The target is a DUF1508 domain-containing protein, or possibly one domain of it: MNGSEAMAAKKWIYEVKYTDGEEYAYTAPDGKPKSKKLPTVRVEAENRLNAVVAAARKWGVGWTGVARGVECEIIGPAKKKGDENE

The starting design is a 91-residue minibinder: SMSFLEAIMLLVYFASFNFKDPKMDLKDIKSFLKSLKKKYKKDKKARKLIKQAQRVLKKISKRVDKDEKAVSKEEVRNTLIEIMKILSKVQ

Predicted complex (target, then binder):
């Protein structure tokens, strides 16, 4: 049991993969259909719900459009940010 | 940055696509509600509704912890629907 596992410090590294086809299809602001590849990303989050939102942000897309097509896997606990900032 | 409506929508998607292991899924939802409560702690109405949702979640979580087989996936899904209804009372 680690003393650094306070409630606010419980974060995990998730690997988030887009699995609903090879490319994510969306409607561009000009109304035209577009698509792009969404590479597998790693995000720091407290749960899978927050992880999906974080991945969408990295991809530059809305999470509502990608949410049903992603899979999340816990890779491990998040790195200690204090070590980098100290 | 996540609005209350976005939180409800995320719960809907989670119940639709990630509902495989009630024990693990309920842990994620518990963590999510905790995070949401912290974000909205200055919003009296939102905080009250989130606490109400947490009470509903806690009841089924205790049952799953005691005997996972005694709680069906449908019961867990219905509990999520109840939580979403509670949270929907925020404007």
């Amino acid at each position: 049991m680690n003393g650094s596992e306070a409630m606010a410090a419980k974060k995990w590294i998730y690997e988030v993969k887009y699995t609903d086809g090879e490319e994510y299809a969306y409607t561009a602001p000009d109304g035209k259909p577009k698509s792009k590849k969404l590479p597998t990303v790693r995000v720091e989050a407290e749960n899978r719900l927050n992880a999906v939102v974080a991945a969408a942000r990295k991809w530059g897309v809305g999470w509502t459009g990608v949410a049903r097509g992603v899979e999340c896997e816990i890779i491990g606990p998040a790195k200690k940010k204090g070590d980098e900032n100290e | 940055s996540m609005s209350f409506l976005e939180a409800i929508m995320l719960l809907v998607y989670f119940a639709s696509f990630n509902f495989k292991d009630p024990k693990m899924d309920l842990k994620d939802i518990k963590s999510f509600l905790k995070s949401l409560k912290k974000k909205y702690k200055k919003d009296k109405k939102a905080r009250k509704l989130i606490k109400q949702a947490q009470r509903v979640l806690k009841k089924i979580s205790k049952r799953v912890d005691k005997d996972e087989k005694a709680v069906s996936k449908e019961e867990v899904r219905n509990t999520l629907i109840e939580i979403m209804k509670i949270l929907s009372k925020v404007q």

The site centers on the target's helical residues R48, L49, W63, T64 and A67, with loop residues E46, N47 and R68 alongside. The binder's first helix lies against target L49 and W63, while its second offers polar side chains to target E46, N47 and R48. All structures and binding effects here are computed, not measured at the bench.

Round 1 tries M9R/F32Y, where binder M9 rests on target W63 and F32 on target L49. Predicted binding is essentially unchanged, so the start remains the working design. Y32 keeps its contact, while R9 only grazes the tryptophan and binder M2 moves against it, perhaps compensating.

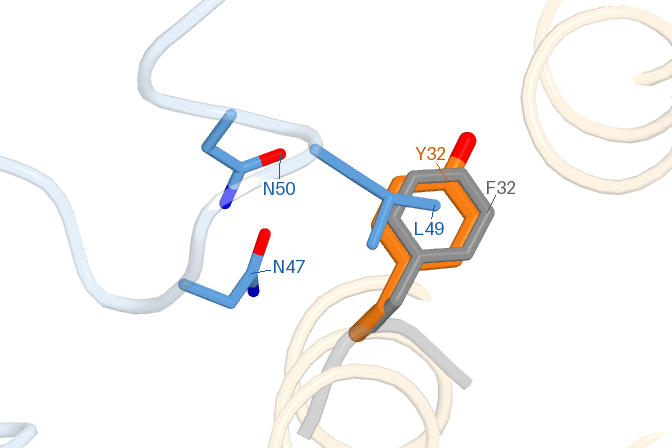
F32Y beside target N47, L49 and N50, with the old side chain gray, the new one orange and target residues blue. Each close-up shows one of several predicted models, with close polar atoms joined by dashes; the text counts only contacts that most of the models share.

Round 2 makes D25T/S35Q/V64Y. Binder D25 forms a salt bridge with target R48, S35 just reaches target E46 and N50, and V64 has no lasting target contact. The variant is a better predicted binder and becomes the working design. T25 hydrogen-bonds to target R48, Y64 stays off the interface, and Q35 hydrogen-bonds to target E46, N47 and N50. Glutamine's longer reach and an amide that both donates and accepts probably suit this polar patch, though no swap is tested alone.

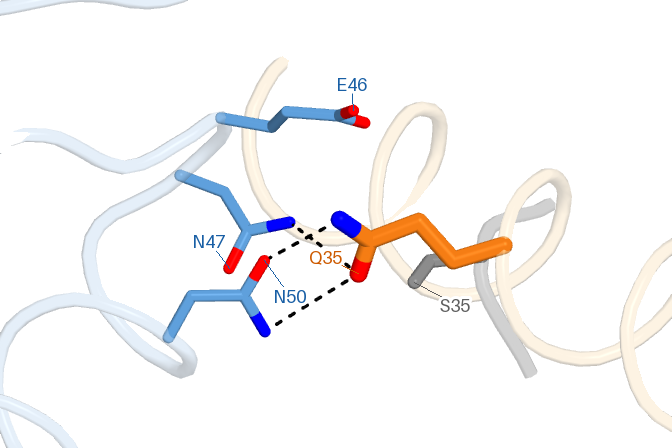
S35Q with target E46, N47 and N50.

In round 3, L11N/K34R replaces a binder leucine lying against target L49 and a lysine that brushes target A8. This is predicted to impair binding severely, and no reliable complex emerges. A polar amide may be a poor neighbor for the target's leucine.

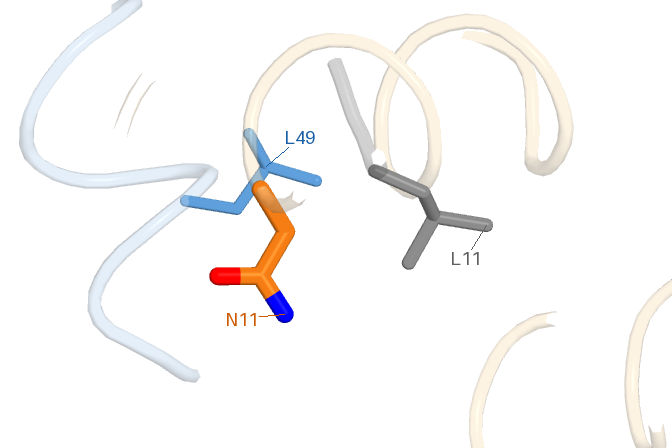
L11N next to target L49.

Round 4 is L11Q/F17L/T25L. Binder L11 meets target L49, F17 leans on target R68, and T25 hydrogen-bonds to target R48. The result is a much poorer predicted binder whose placement is uncertain. Polarity at 11 is again a suspect, but so are the lost ring and hydroxyl.

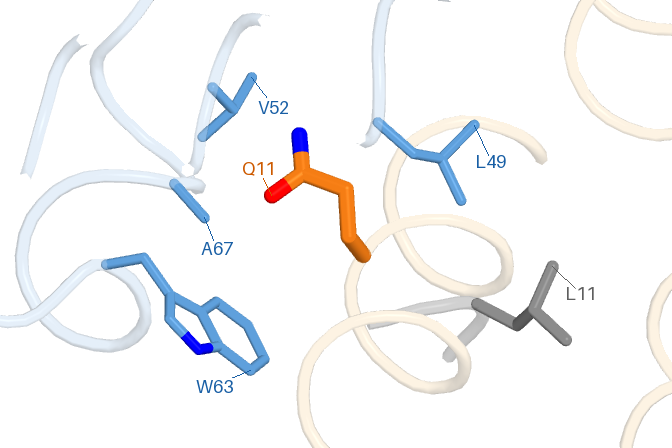
L11Q overlaid on the earlier pose, with target L49, V52, W63 and A67.

Round 5 combines F14Y/K34R/Q35Y. Binder F14 contacts target R48 and L49, K34 skims target A8, and Q35 bonds to target E46, N47 and N50. Predicted binding falls sharply. Y14 keeps its contacts and adds a hydrogen bond to target R48, but binder T25 loses its own, R34 is off the interface, and Y35 hardly reaches the polar patch. Losing the glutamine's network is a likely cost.

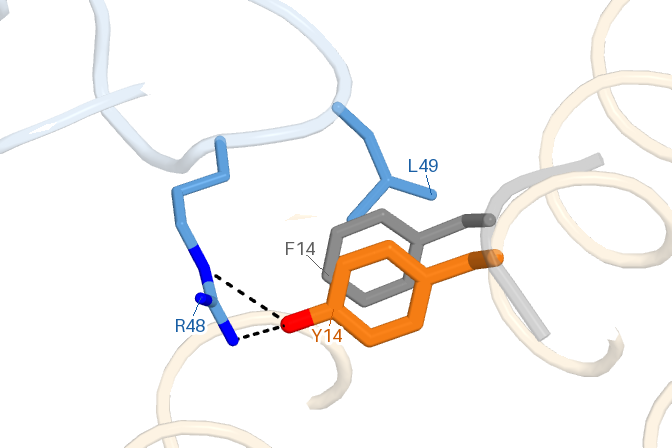
F14Y with target R48 and L49.

Round 6 brings L10F/Y13F/D28Q. Binder L10 sits among target L49, V53 and W63, Y13 covers target W63, T64, A67 and R68, and D28 meets target N47 and grips R48 by salt bridge and backbone hydrogen bond. The swaps are predicted to impair binding greatly, leaving no dependable pose. Crowding at 10, the missing hydroxyl at 13 or the lost charge at 28 could each contribute.

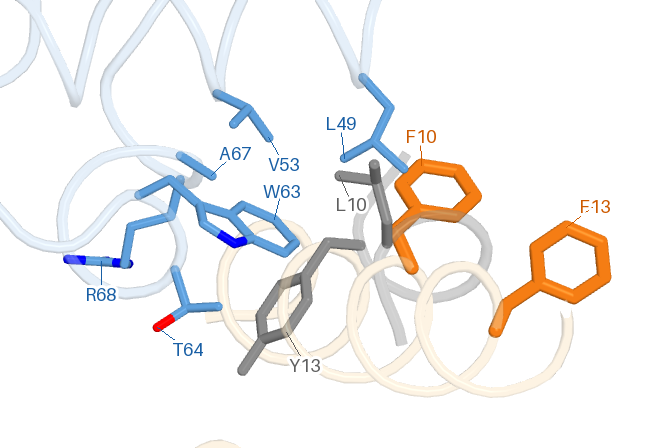
L10F/Y13F with target L49, V53, W63, T64, A67 and R68.

Round 7 tests S16F/N18K/T25Q. Binder S16 has no regular partner, N18 lightly touches target R48 and V70, and T25 bonds to target R48. This is a better predicted binder, and it takes over as the working design. K18 hydrogen-bonds to target T19 and forms a salt bridge with target D20, while F16 makes no persistent contact and Q25 only grazes target R48. Binder F17 gains target A67 as Y13 loses it, and F19 similarly takes over target R48 from F14. The long, positive lysine reaching an acidic loop plausibly explains the gain.

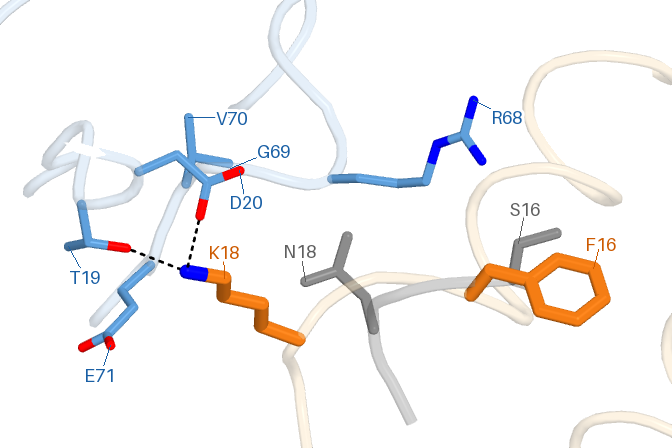
N18K/S16F with target T19, D20 and R68 through E71, the old binder overlaid on the new pose.

Round 8, E6Y/K18E, changes binder E6, which lies against and hydrogen-bonds to target W63, and K18, the partner of target T19 and D20. The variant is a far poorer predicted binder, with no trustworthy placement. Glutamate at 18 would be expected to repel target D20, although the change at 6 may also matter.

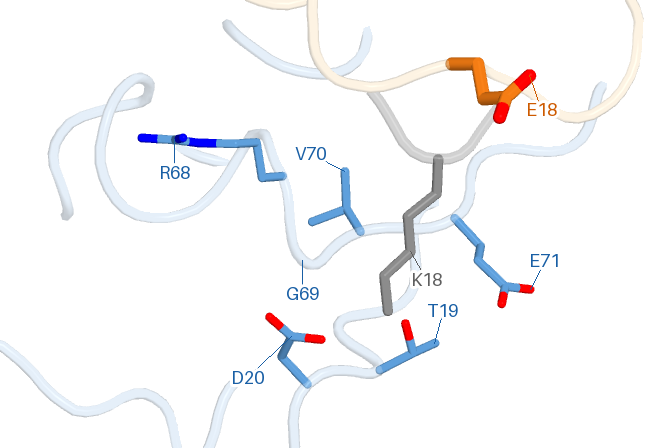
K18E overlaid on the earlier pose, with target T19, D20 and R68 through E71.

Round 9 pairs F14Y/F17M. Binder F14 now touches target L49, and F17 touches target V52 and A67. The pair is predicted to improve binding and is carried into the working design. Both new residues keep those partners, while binder Y13 regains target A67, F16 reaches target R68, and F19 reaches target V52. Flexible methionine may let its neighbors settle closer. F14Y also appeared in round 5, so that loss probably reflects its companions or its setting.

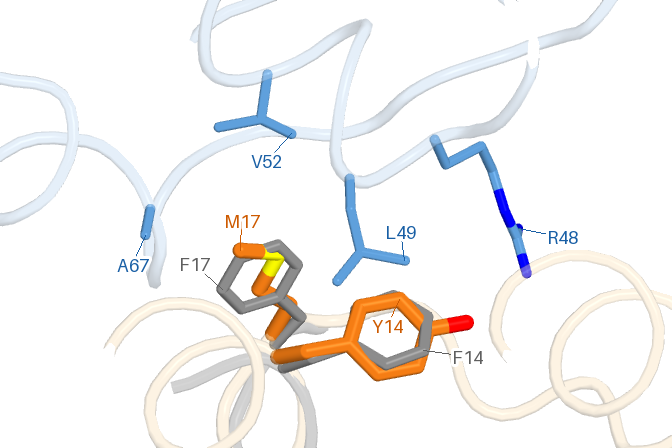
F17M/F14Y with target R48, L49, V52 and A67.

Round 10 tries K18T/S31G/K58Y. Binder K18 pairs with target D20 and lies along target G69 and E71, S31 hydrogen-bonds to target N47, and K58 is off the interface. Predicted binding is far weaker and the pose unresolved. Threonine cannot form the salt bridge, and glycine both removes a hydroxyl and tends to loosen helices.

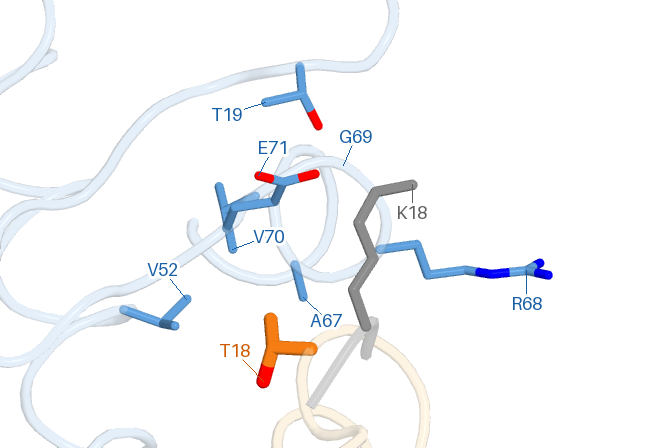
K18T overlaid on the earlier pose, with target T19, V52 and A67 through E71.

In round 11, M17I/K18R alters the binder methionine on target V52 and A67 and the lysine paired with target D20. It yields a much poorer predicted binder. I17 shifts to target R68, and R18 bonds to the backbone of target R68 and V70 instead of reaching D20. Binder Y14 gains a hydrogen bond to target R48, but E6 loses its bond to target W63, and F19 leaves target V52 and E71. Keeping the charge seems insufficient when the loop's side chains change shape.

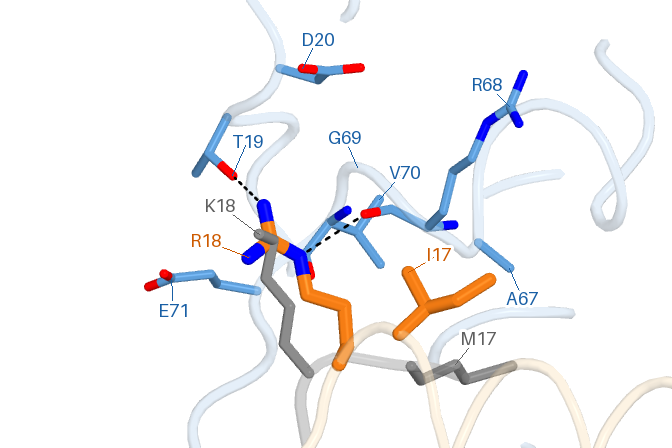
K18R/M17I with target T19, D20 and A67 through E71.

Round 12 makes L10M/F16L/F19V. Binder L10 contacts target L49, V53 and W63, F16 contacts target R68, and F19 spans target R48, V52, E71 and C72. The set is predicted to impair binding. M10 loses target V53, L16 scarcely reaches target R68, and V19 retains only target R48. Binder K18 also loses its salt bridge and target G69, and D28 slips off target L49. The smaller side chains at 16 and 19 probably leave the loop less well supported.

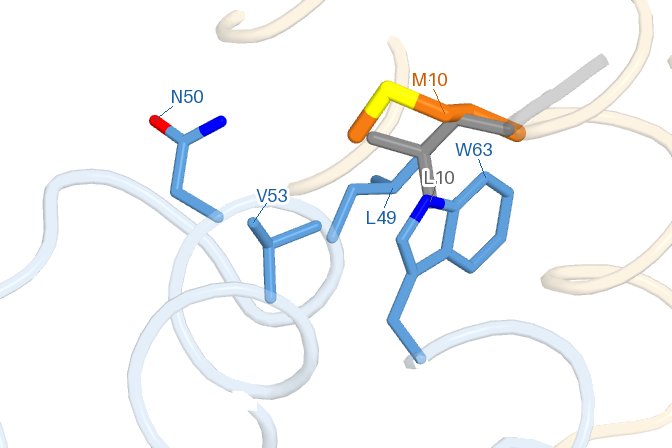
L10M with target L49, N50, V53 and W63.

Round 13 is L11I/F16I/Q25P. Binder L11 and Q25 now only brush target L49 and R48, respectively, while F16 rests on target R68. Predicted binding drops steeply, with no credible complex. Such light contacts explain little, but branched isoleucines and a proline may strain the binder's helices.

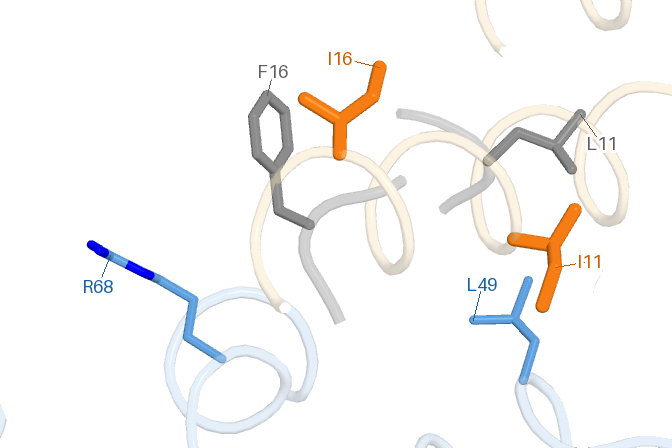
F16I/L11I with target L49 and R68.

Round 14 introduces K18F/K34M/Q35Y. Binder K18 holds target D20, K34 has no consistent partner, and Q35 bonds to target E46, N47 and N50. This is a much poorer predicted binder that cannot be placed reliably. The likely reason is that aromatic rings replace polar anchors at separate edges of the site.

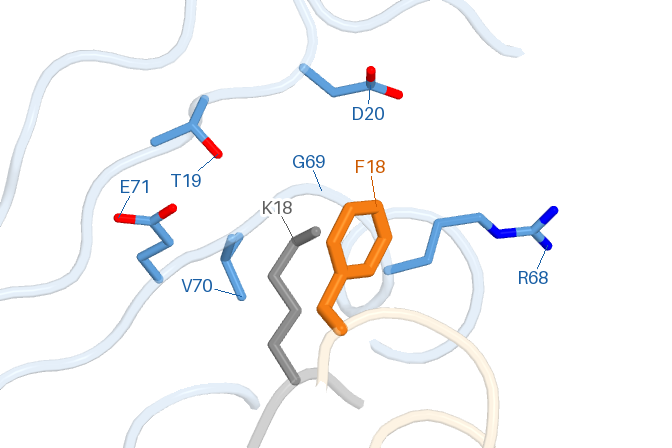
K18F with target T19, D20 and R68 through E71.

Round 15 tests M17Y/K18R/F32S. Binder M17 touches target V52 and A67, K18 pairs with target D20, and F32 covers target L49. A large impairment of binding is predicted, and the pose is unclear. Serine would leave the leucine less covered, and the loop swaps may disturb the fit as in round 11.

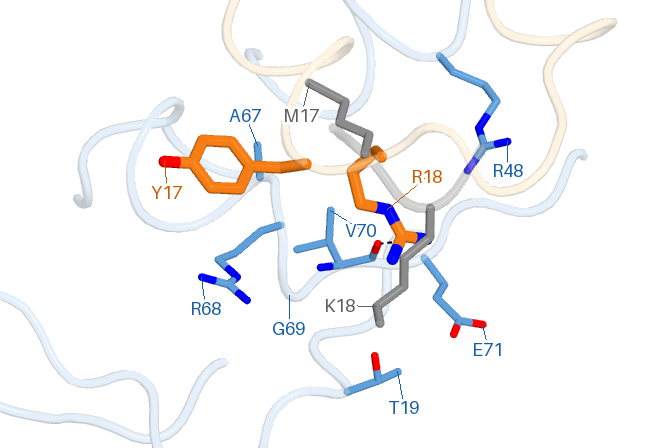
K18R/M17Y with target T19, R48 and A67 through E71.

For round 16, the swaps are F19K/K30R/F32I. Binder F19 spans target R48, V52, E71 and C72, K30 is off the interface, and F32 meets target L49. The variant is a far poorer predicted binder with no settled pose. Both rings are lost, and lysine may also be unwelcome beside the target's positive R48.

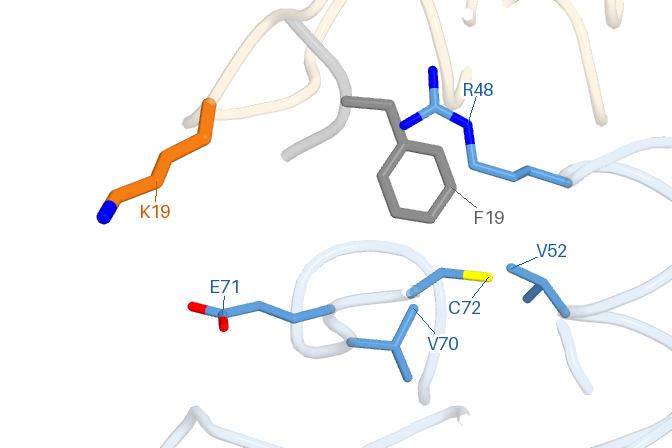
F19K overlaid on the earlier pose, with target R48, V52, V70, E71 and C72.

Round 17, Y14K/M17R, replaces the binder tyrosine on target L49 and the methionine on target V52 and A67. It is predicted to impair binding heavily, and no convincing complex forms. Burying positive charges against nonpolar side chains, near the target's own arginines, is probably costly.

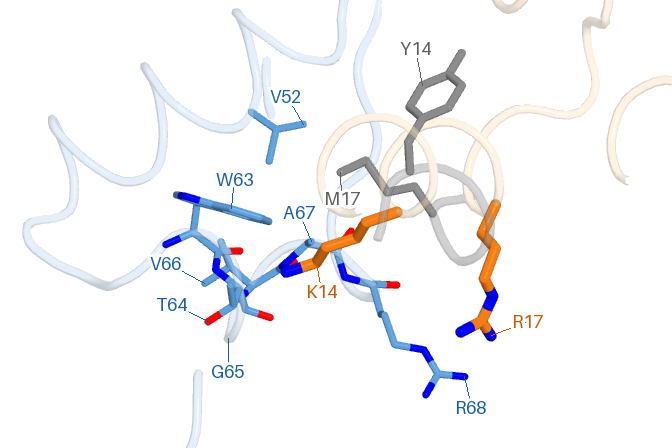
M17R/Y14K overlaid on the earlier pose, with target V52 and W63 through R68.

Round 18 pairs L10M/M24R. Binder L10 lies among target L49, V53 and W63, and M24 lies against target R48. Predicted binding is much poorer. Both replacements keep their partners, yet binder F16 loses target R68, and M17 loses target V52 and A67. Repulsion between binder R24 and target R48 might shift the pose, though methionine at 10 cannot be cleared.

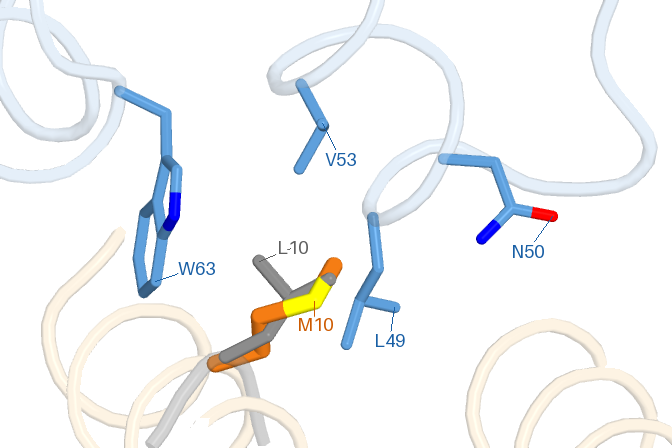
L10M with target L49, N50, V53 and W63.

Round 19 tries E6F/Y14W/F19H. Binder E6 bonds to target W63, Y14 touches target L49, and F19 spans target R48, V52, E71 and C72. The outcome is a far poorer predicted binder of uncertain placement. A lost hydrogen bond, extra bulk at 14 and a more polar ring at 19 are all possible causes.

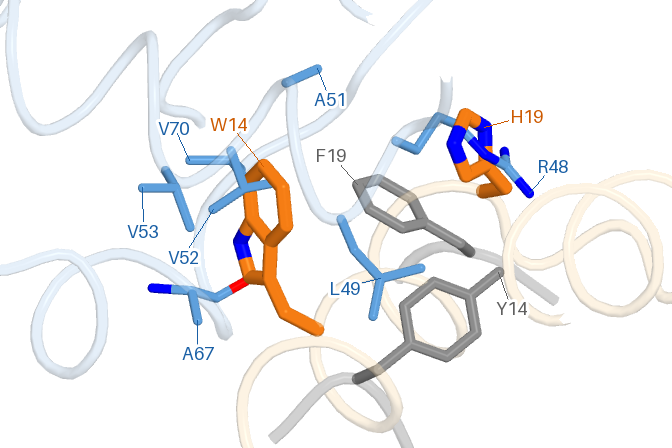
F19H/Y14W overlaid on the earlier pose, with target R48, L49, A51, V52, V53, A67 and V70.

The best design is the one from round 9, carrying F14Y/S16F/F17M/N18K/D25Q/S35Q/V64Y. It is a far better predicted binder than the start, with a confidently modelled interface: SMSFLEAIMLLVYYAFMKFKDPKMQLKDIKSFLKQLKKKYKKDKKARKLIKQAQRVLKKISKRYDKDEKAVSKEEVRNTLIEIMKILSKVQ

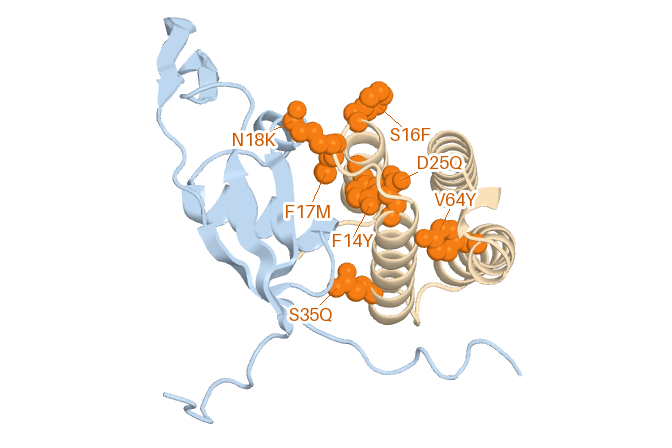
The whole final complex, with the target pale blue, the binder pale orange and side chains that differ from the start as orange spheres.

The predictions favor a nonpolar center with well-matched polar edges, although every round changes several residues, so individual preferences remain inferences. In the center, binder M9, L10 and Y13 cover target W63, while L10, Y14 and an aromatic residue at 32 cover target L49. Flexible M17 and aromatic F19 fit around target V52, and F16 rests on target R68.

At the edges, the favored arrangement is lysine at binder 18 for target D20, glutamine at 35 for target E46, N47 and N50, aspartate at 28 for target R48, serine at 31 for target N47, and glutamate at 6 for target W63. The predictions argue against trading these polar anchors for rings, shrinking the aromatic side chains, making position 11 polar, or adding positive charge at 14, 17, 19 or 24. Even conservative swaps such as K18R or L10M appear only in poorer predicted binders.